The target was a PadR family transcriptional regulator from Hydrogenedentes bacterium.

Target sequence: MNDPDTFNIDNWSTQLRKGLVEFCILNMLSQQELYGYDLVKRLTAQPGLAIADGSVYPLLSRMRKVGLVVTRLEESPNGPARKYYALTPEGRRCWAMMNAHWDELARGIESLRGNGTQPGAGP

Starting nanobody, numbered sequentially rather than by an antibody scheme: QVQLQESGGGLVQAGGSLRLSCAASGRFFGKDIIGWFRQAPGKEREFVATVSKSGTTIVYADFVKGRFTLSRDNAKNMVYLQMNSLKPEDTAVYYCGATFFGFNAEHSDFYAYWGQGTQVTVSS

Modelled complex:
């Protein structure tokens, strides 16, 4: 199966996804606070992203250590309180900067793909 | 929809033993990883031990130091935590929880279902 002369799309896709899990977490938390179980469940359920569930907690832990997220307890009707993740003010600033950078990156990539045909004379 | 119930807590002298049980019911409990956590007053919930759905992989927190043994009986839908050589610092409410995600089983915020907890008190 692994013919050395054959392009491997799975390898290319894996390299493409490096570094994107943190960005996805920030975007999800920008919309609502999430219990860790639900965050992993939603991330791993996204078709085409192929996010490994084992990659999520190390990133959340690092994001908490550097001050991008905090946790808070919320009472649960069936058991002990649950720990929800939320963005800090610094996390929200980081989220906004990363999205702006993503928009510029995406625009540049589309320009080079030839599918970014200019309508008339403009961008 | 999994329901969990802990039992076996109580008051014991330092050096003594207790056996905690976690009874599971519902449609999917045989496909879940089961973990034990504890929480003392004024402290954060901390990991004690976790057992894979088959019972063959068990992870213990460092403070256990061979004093606790976790086992699983899927035929009876039970998980057992044998606690030996108990110390006053083991005093806490002990919770069992269930999760599908094994890579995150040491972290309480990644558990979908929880029991109500059972109190363990170790007197000096």
């Amino acid at each position: 199966m692994n013919d050395p002369d054959t392009f491997n799309i799975d390898n290319w896709s894996t390299q493409l996804r490096k570094g994107l899990v943190e960005f996805c977490i920030l975007n999800m938390l920008s919309q609502q606070e999430l219990y860790g179980y639900d965050l992993v469940k939603r991330l791993t359920a996204q078709p085409g992203l192929a996010i490994a569930d084992g990659s999520v907690y190390p990133l959340l832990s690092r994001m908490r250590k550097v001050g991008l997220v905090v946790t808070r307890l919320e009472e649960s009707p069936n058991g002990p309180a649950r720990k929800y993740y939320a963005l800090t003010p610094e996390g929200r600033r980081c989220w906004a900067m990363m999205n702006a950078h993503w928009d510029e990156l995406a625009r540049g990539i589309e320009s080079l793909r030839g599918n970014g045909t200019q309508p008339g004379a403009g961008p | 929809q999994v329901q969990l119930q802990e039992s076996g807590g109580g008051l014991v002298q330092a050096g003594g033993s207790l056996r905690l049980s976690c009874a599971a019911s519902g449609r999917f409990f045989g496909k879940d990883i089961i973990g034990w956590f504890r929480q003392a007053p004024g402290k954060e919930r901390e990991f004690v031990a976790t057992v894979s759905k088959s019972g063959t992989t068990i992870v213990y927190a460092d403070f256990v130091k061979g004093r606790f043994t976790l086992s699983r009986d899927n035929a009876k839908n039970m998980v057992y935590l044998q606690m030996n050589s108990l110390k006053p610092e083991d005093t806490a409410v002990y919770y069992c929880g269930a999760t599908f995600f094994g890579f995150n089983a040491e972290h309480s915020d990644f558990y979908a279902y929880w029991g109500q907890g059972t109190q363990v008190t170790v007197s000096s």

All structures and outcomes below were computed rather than measured, so they are plausible but untested predictions.

The first design put D109H and F110V into CDR3 of the starting nanobody, the initial reference, and was expected to hurt binding. D109 had hydrogen-bonded to target Y85, packed against K83 and Y85, and paired its backbone with those of G36 and Y37. F110 had rested against target G36, V40, Y57 and L60. The variant had no reliable pose, and neither substitution could be blamed alone.

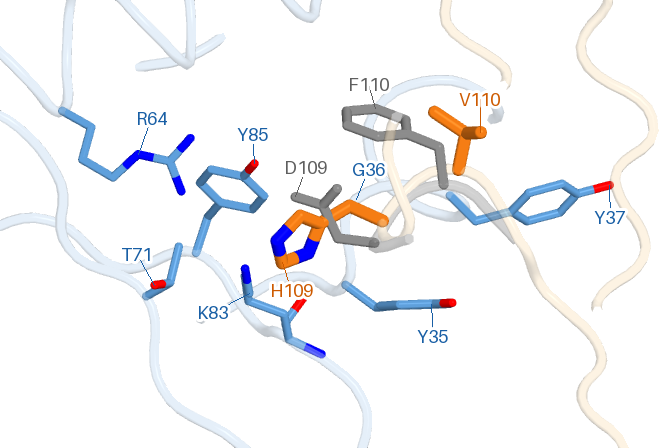
D109H and F110V laid onto the reference pose, with old side chains gray, new ones orange and target residues, including G36, Y37 and Y85, blue. Each close-up shows one of several predicted models, with close polar atoms joined by dashes; the text follows the consensus of the predictions, so the two can differ.

F100I, F110T and Y111M together were also expected to hurt. F100 had only grazed target Y37, while the backbone of Y111 had bonded to target Y35. The new contacts were uncertain, but small, polar threonine probably could not replace the hydrophobic packing of F110.

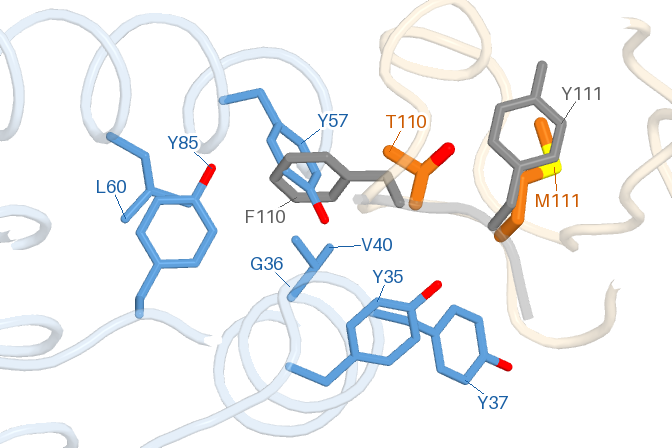
F110T and Y111M near target Y35, V40, Y57 and L60.

On its own, F110W was expected to hurt. Tryptophan kept the position aromatic, yet the nanobody could not be placed with confidence. The space among target G36, V40, Y57 and L60 may have been too tight for the larger ring system.

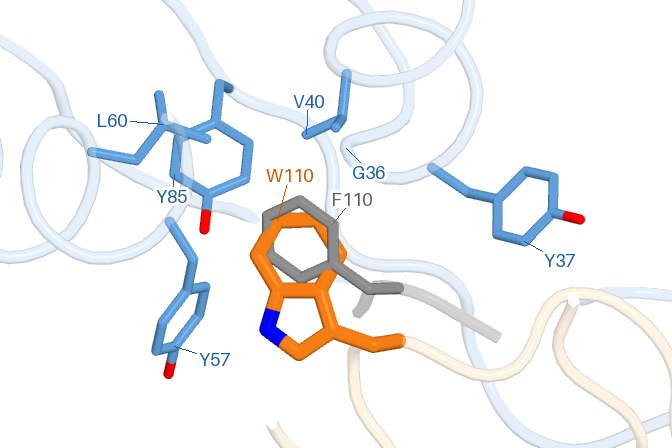
F110W among target G36, V40, Y57 and L60.

D109M, another single substitution, was expected to hurt as well. No dependable pose emerged. Methionine retained the backbone groups that had bonded to target G36 and Y37, so the loss probably lay in the short, acidic side chain beside target K83 and Y85.

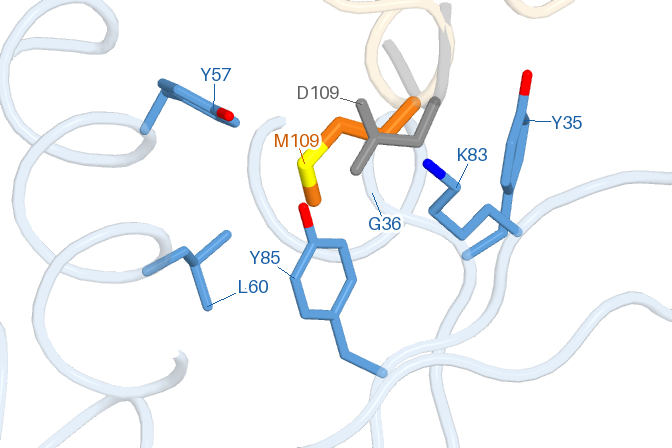
D109M laid onto the reference pose beside target K83 and Y85.

Pairing H107F with D109I was expected to hurt, leaving the starting nanobody as the reference. H107 had packed against target Y57, and whether phenylalanine did so was unresolved. Isoleucine could not offer a side-chain hydrogen bond to target Y85, a possible contributor.

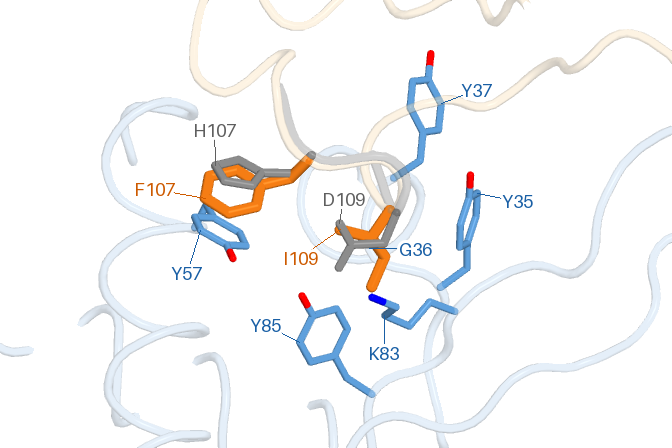
H107F and D109I laid onto the reference pose near target Y57, K83 and Y85.

F101Y was expected to help, and this design became the reference. Like the phenylalanine before it, the CDR3 tyrosine lay against target Y37, V40, K41 and D53. Its hydroxyl may have suited the charged K41 and D53 while the ring preserved the packing, but no new hydrogen bond appeared to explain the gain.

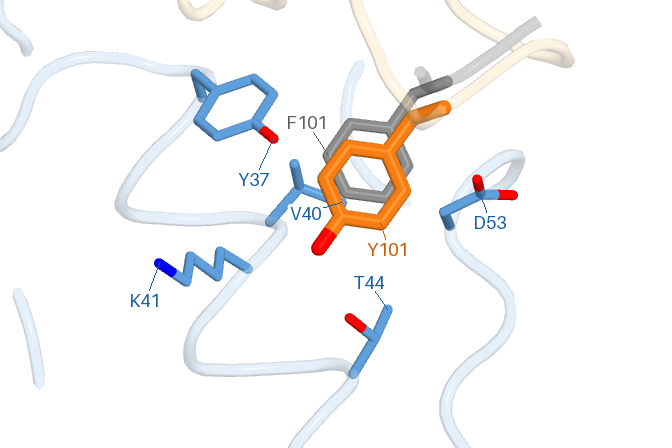
F101Y beside target Y37, V40, K41 and D53.

Added to that reference, Y111E and Y113L were expected to hurt greatly. Y111 had bonded to target Y35 through its backbone, and Y113 had only brushed target R82. Those contacts did not explain so large a loss, and the variant gave no trustworthy pose to inspect.

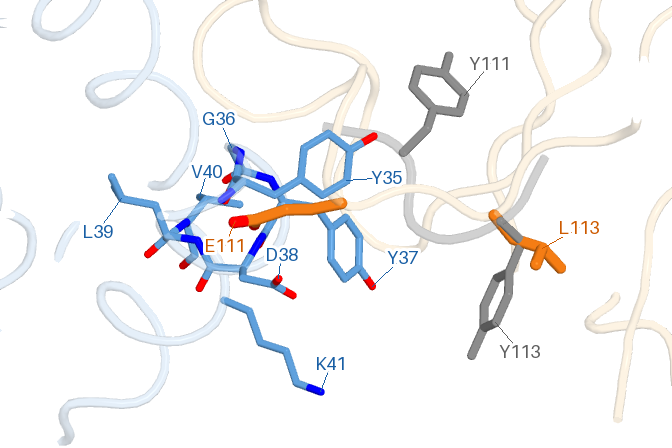
Y111E and Y113L laid onto the reference pose near target Y35, G36 and Y37.

A design combining H107F, F110S and Y111W was expected to hurt badly. In the reference, H107 met target Y57, the Y111 backbone bonded to target Y35, and F110 sat against target G36, V40, V56 and Y57. The variant's placement was uncertain. Serine probably gave up much of the ring's packing, although its effect was not isolated.

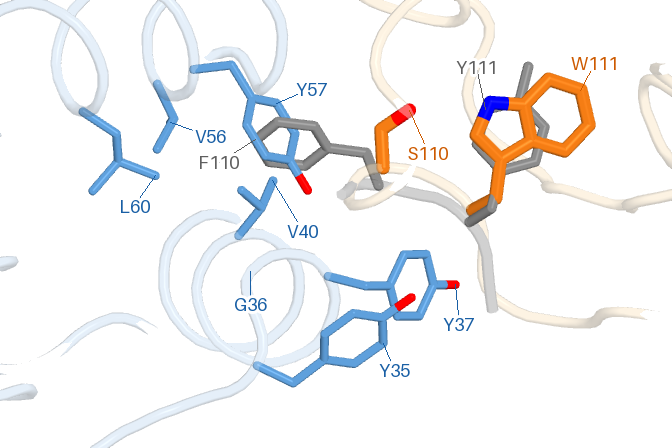
F110S and Y111W near target Y35, V40, V56 and Y57.

T99Y, D109Y and Y113N were expected to hurt severely. T99 and Y113 had made only glancing contact with target Y37 and R82, respectively, whereas D109 had bonded to target Y85 and the Y37 backbone. The added rings may have crowded the loop, but there was no reliable pose to confirm it.

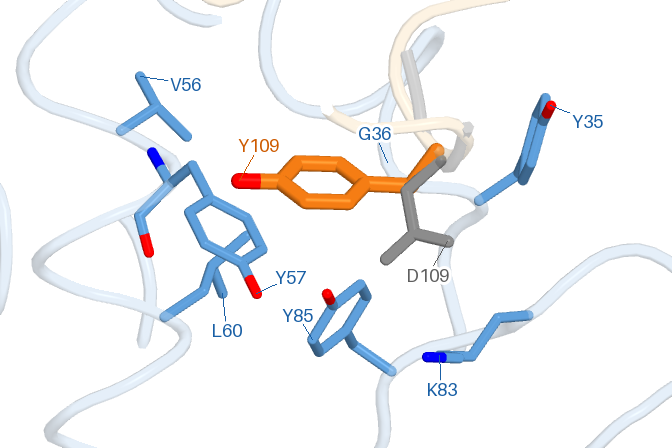
D109Y laid onto the reference pose near target Y57, K83 and Y85.

With F110Y and Y113V, the design was again expected to hurt greatly, and its contacts could not be assigned. A hydroxyl may have been unwelcome where F110 had met the nonpolar target residues V40 and V56. Losing the Y113 ring near target R82 could also have mattered.

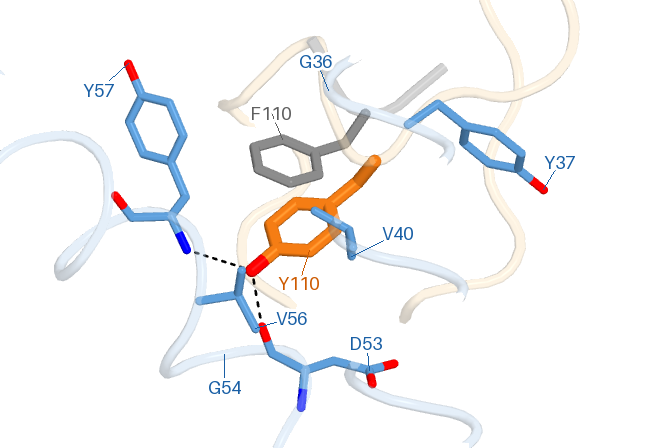
F110Y among target G36, V40, V56 and Y57.

F29L in CDR1 and F100L in CDR3 were together expected to help, and both joined Y101 in the reference. Position 29 had no persistent target contact before or after, and L100 skimmed target Y37 just as F100 had. The contacts did not explain the gain or show which substitution supplied it.

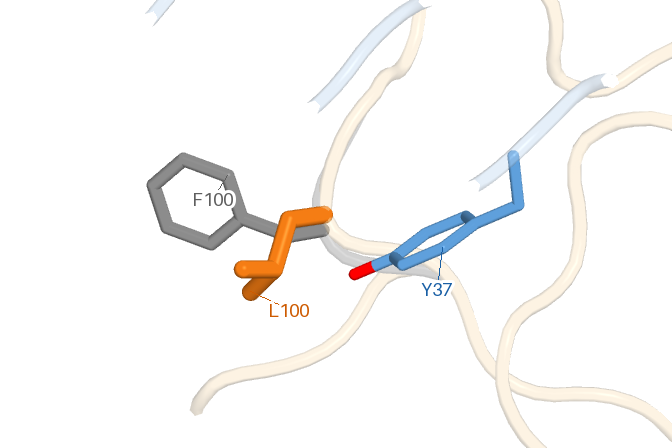
F100L beside target Y37.

The combination of F103A, S108D and A112Q was expected to help further and was carried forward as the reference. Q112 kept alanine's packing against target Y37 and its backbone bond to target R82, while the longer, polar residue added a hydrogen bond to Y37. Packing at position 103 shifted from target G54 to D53, and D108 retained the backbone bond to target Y35. The added bond was a plausible contributor, but no design tested it separately.

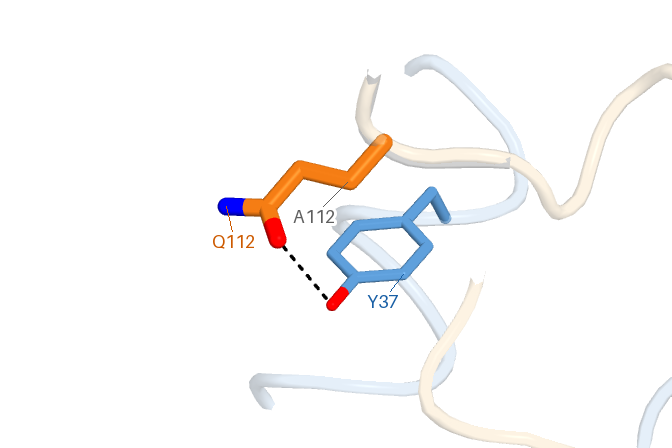
A112Q beside target Y37.

H107I with Y111I was expected to hurt substantially. I107 still packed against target Y57, and the I111 backbone still bonded to target Y35. Binder D109 even gained a backbone bond to target Y35 and a salt bridge with target K83. The contacts therefore did not account for the loss; the β-branched isoleucines may have supported the loop less well than the rings they replaced.

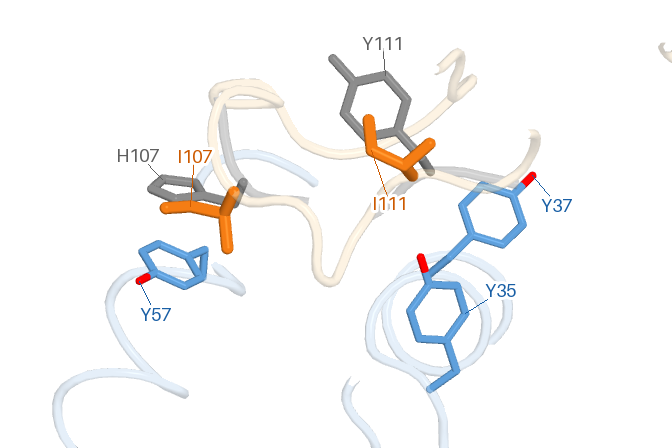
H107I and Y111I near target Y35, Y37 and Y57.

T99S alone was expected to hurt greatly. T99 had scarcely reached target Y37, yet removing its methyl group left no convincing pose. Threonine may have helped hold CDR3 in shape, a role that target contacts would not reveal.

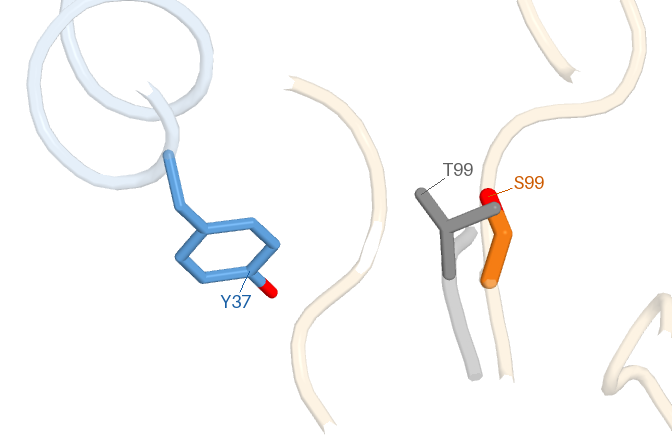
T99S beside target Y37.

Tried by itself, D109Y was expected to hurt severely, and the reference stood. Aspartate had fitted against target K83 and Y85 while its backbone bonded to target G36 and Y37. The variant could not be placed reliably. As with methionine, a larger, uncharged side chain seemed a poor match for this polar site.

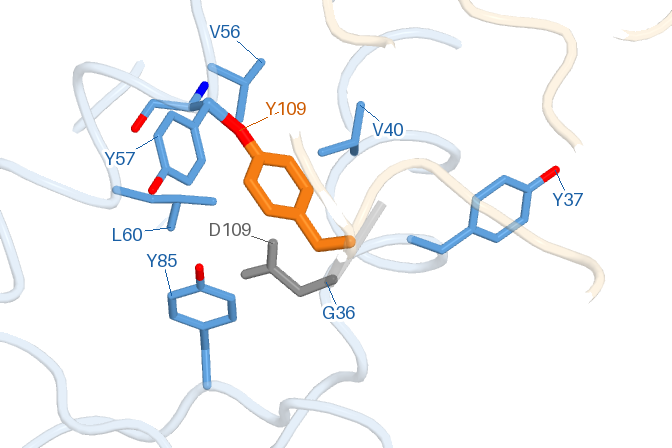
D109Y near target G36, Y37, Y57 and Y85.

The best design carried F29L, F100L, F101Y, F103A, S108D and A112Q. Together they were expected to help binding greatly relative to the start, although the predicted interface was only moderately confident.

Final sequence: QVQLQESGGGLVQAGGSLRLSCAASGRFLGKDIIGWFRQAPGKEREFVATVSKSGTTIVYADFVKGRFTLSRDNAKNMVYLQMNSLKPEDTAVYYCGATLYGANAEHDDFYQYWGQGTQVTVSS

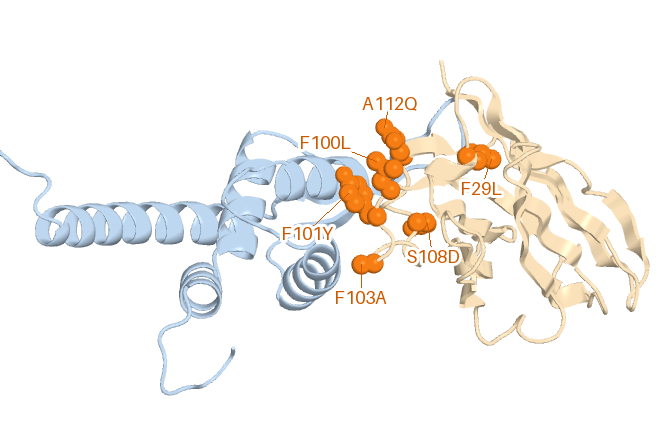
The whole final complex, with the target pale blue, the binder pale orange and side chains that differ from the start as orange spheres.

For this target, the predictions favored an interface carried mainly by CDR3. They preferred a short, acidic D109 beside target K83 and Y85, and the plain aromatic ring of F110 against target G36, V40, Y57 and L60. At binder position 101, tyrosine was favored over phenylalanine on the partly charged patch of target Y37, V40, K41 and D53. Polar Q112, bonded to target Y37, was favored as part of a group with A103 and D108, and L29 and L100 as a pair.

Other modelled contacts were never varied. Binder N104 bonded to the backbone of target D53, and framework residues R45, Y95 and W114 packed against target P80. R45 also bonded to the backbone of target A81, and W114 to target Y35.

The predictions argued against replacing D109 or F110, or trimming T99 to serine. Every design that altered binder H107, Y111 or Y113 also fared worse, though always alongside other substitutions, so keeping those rings was the cautious choice.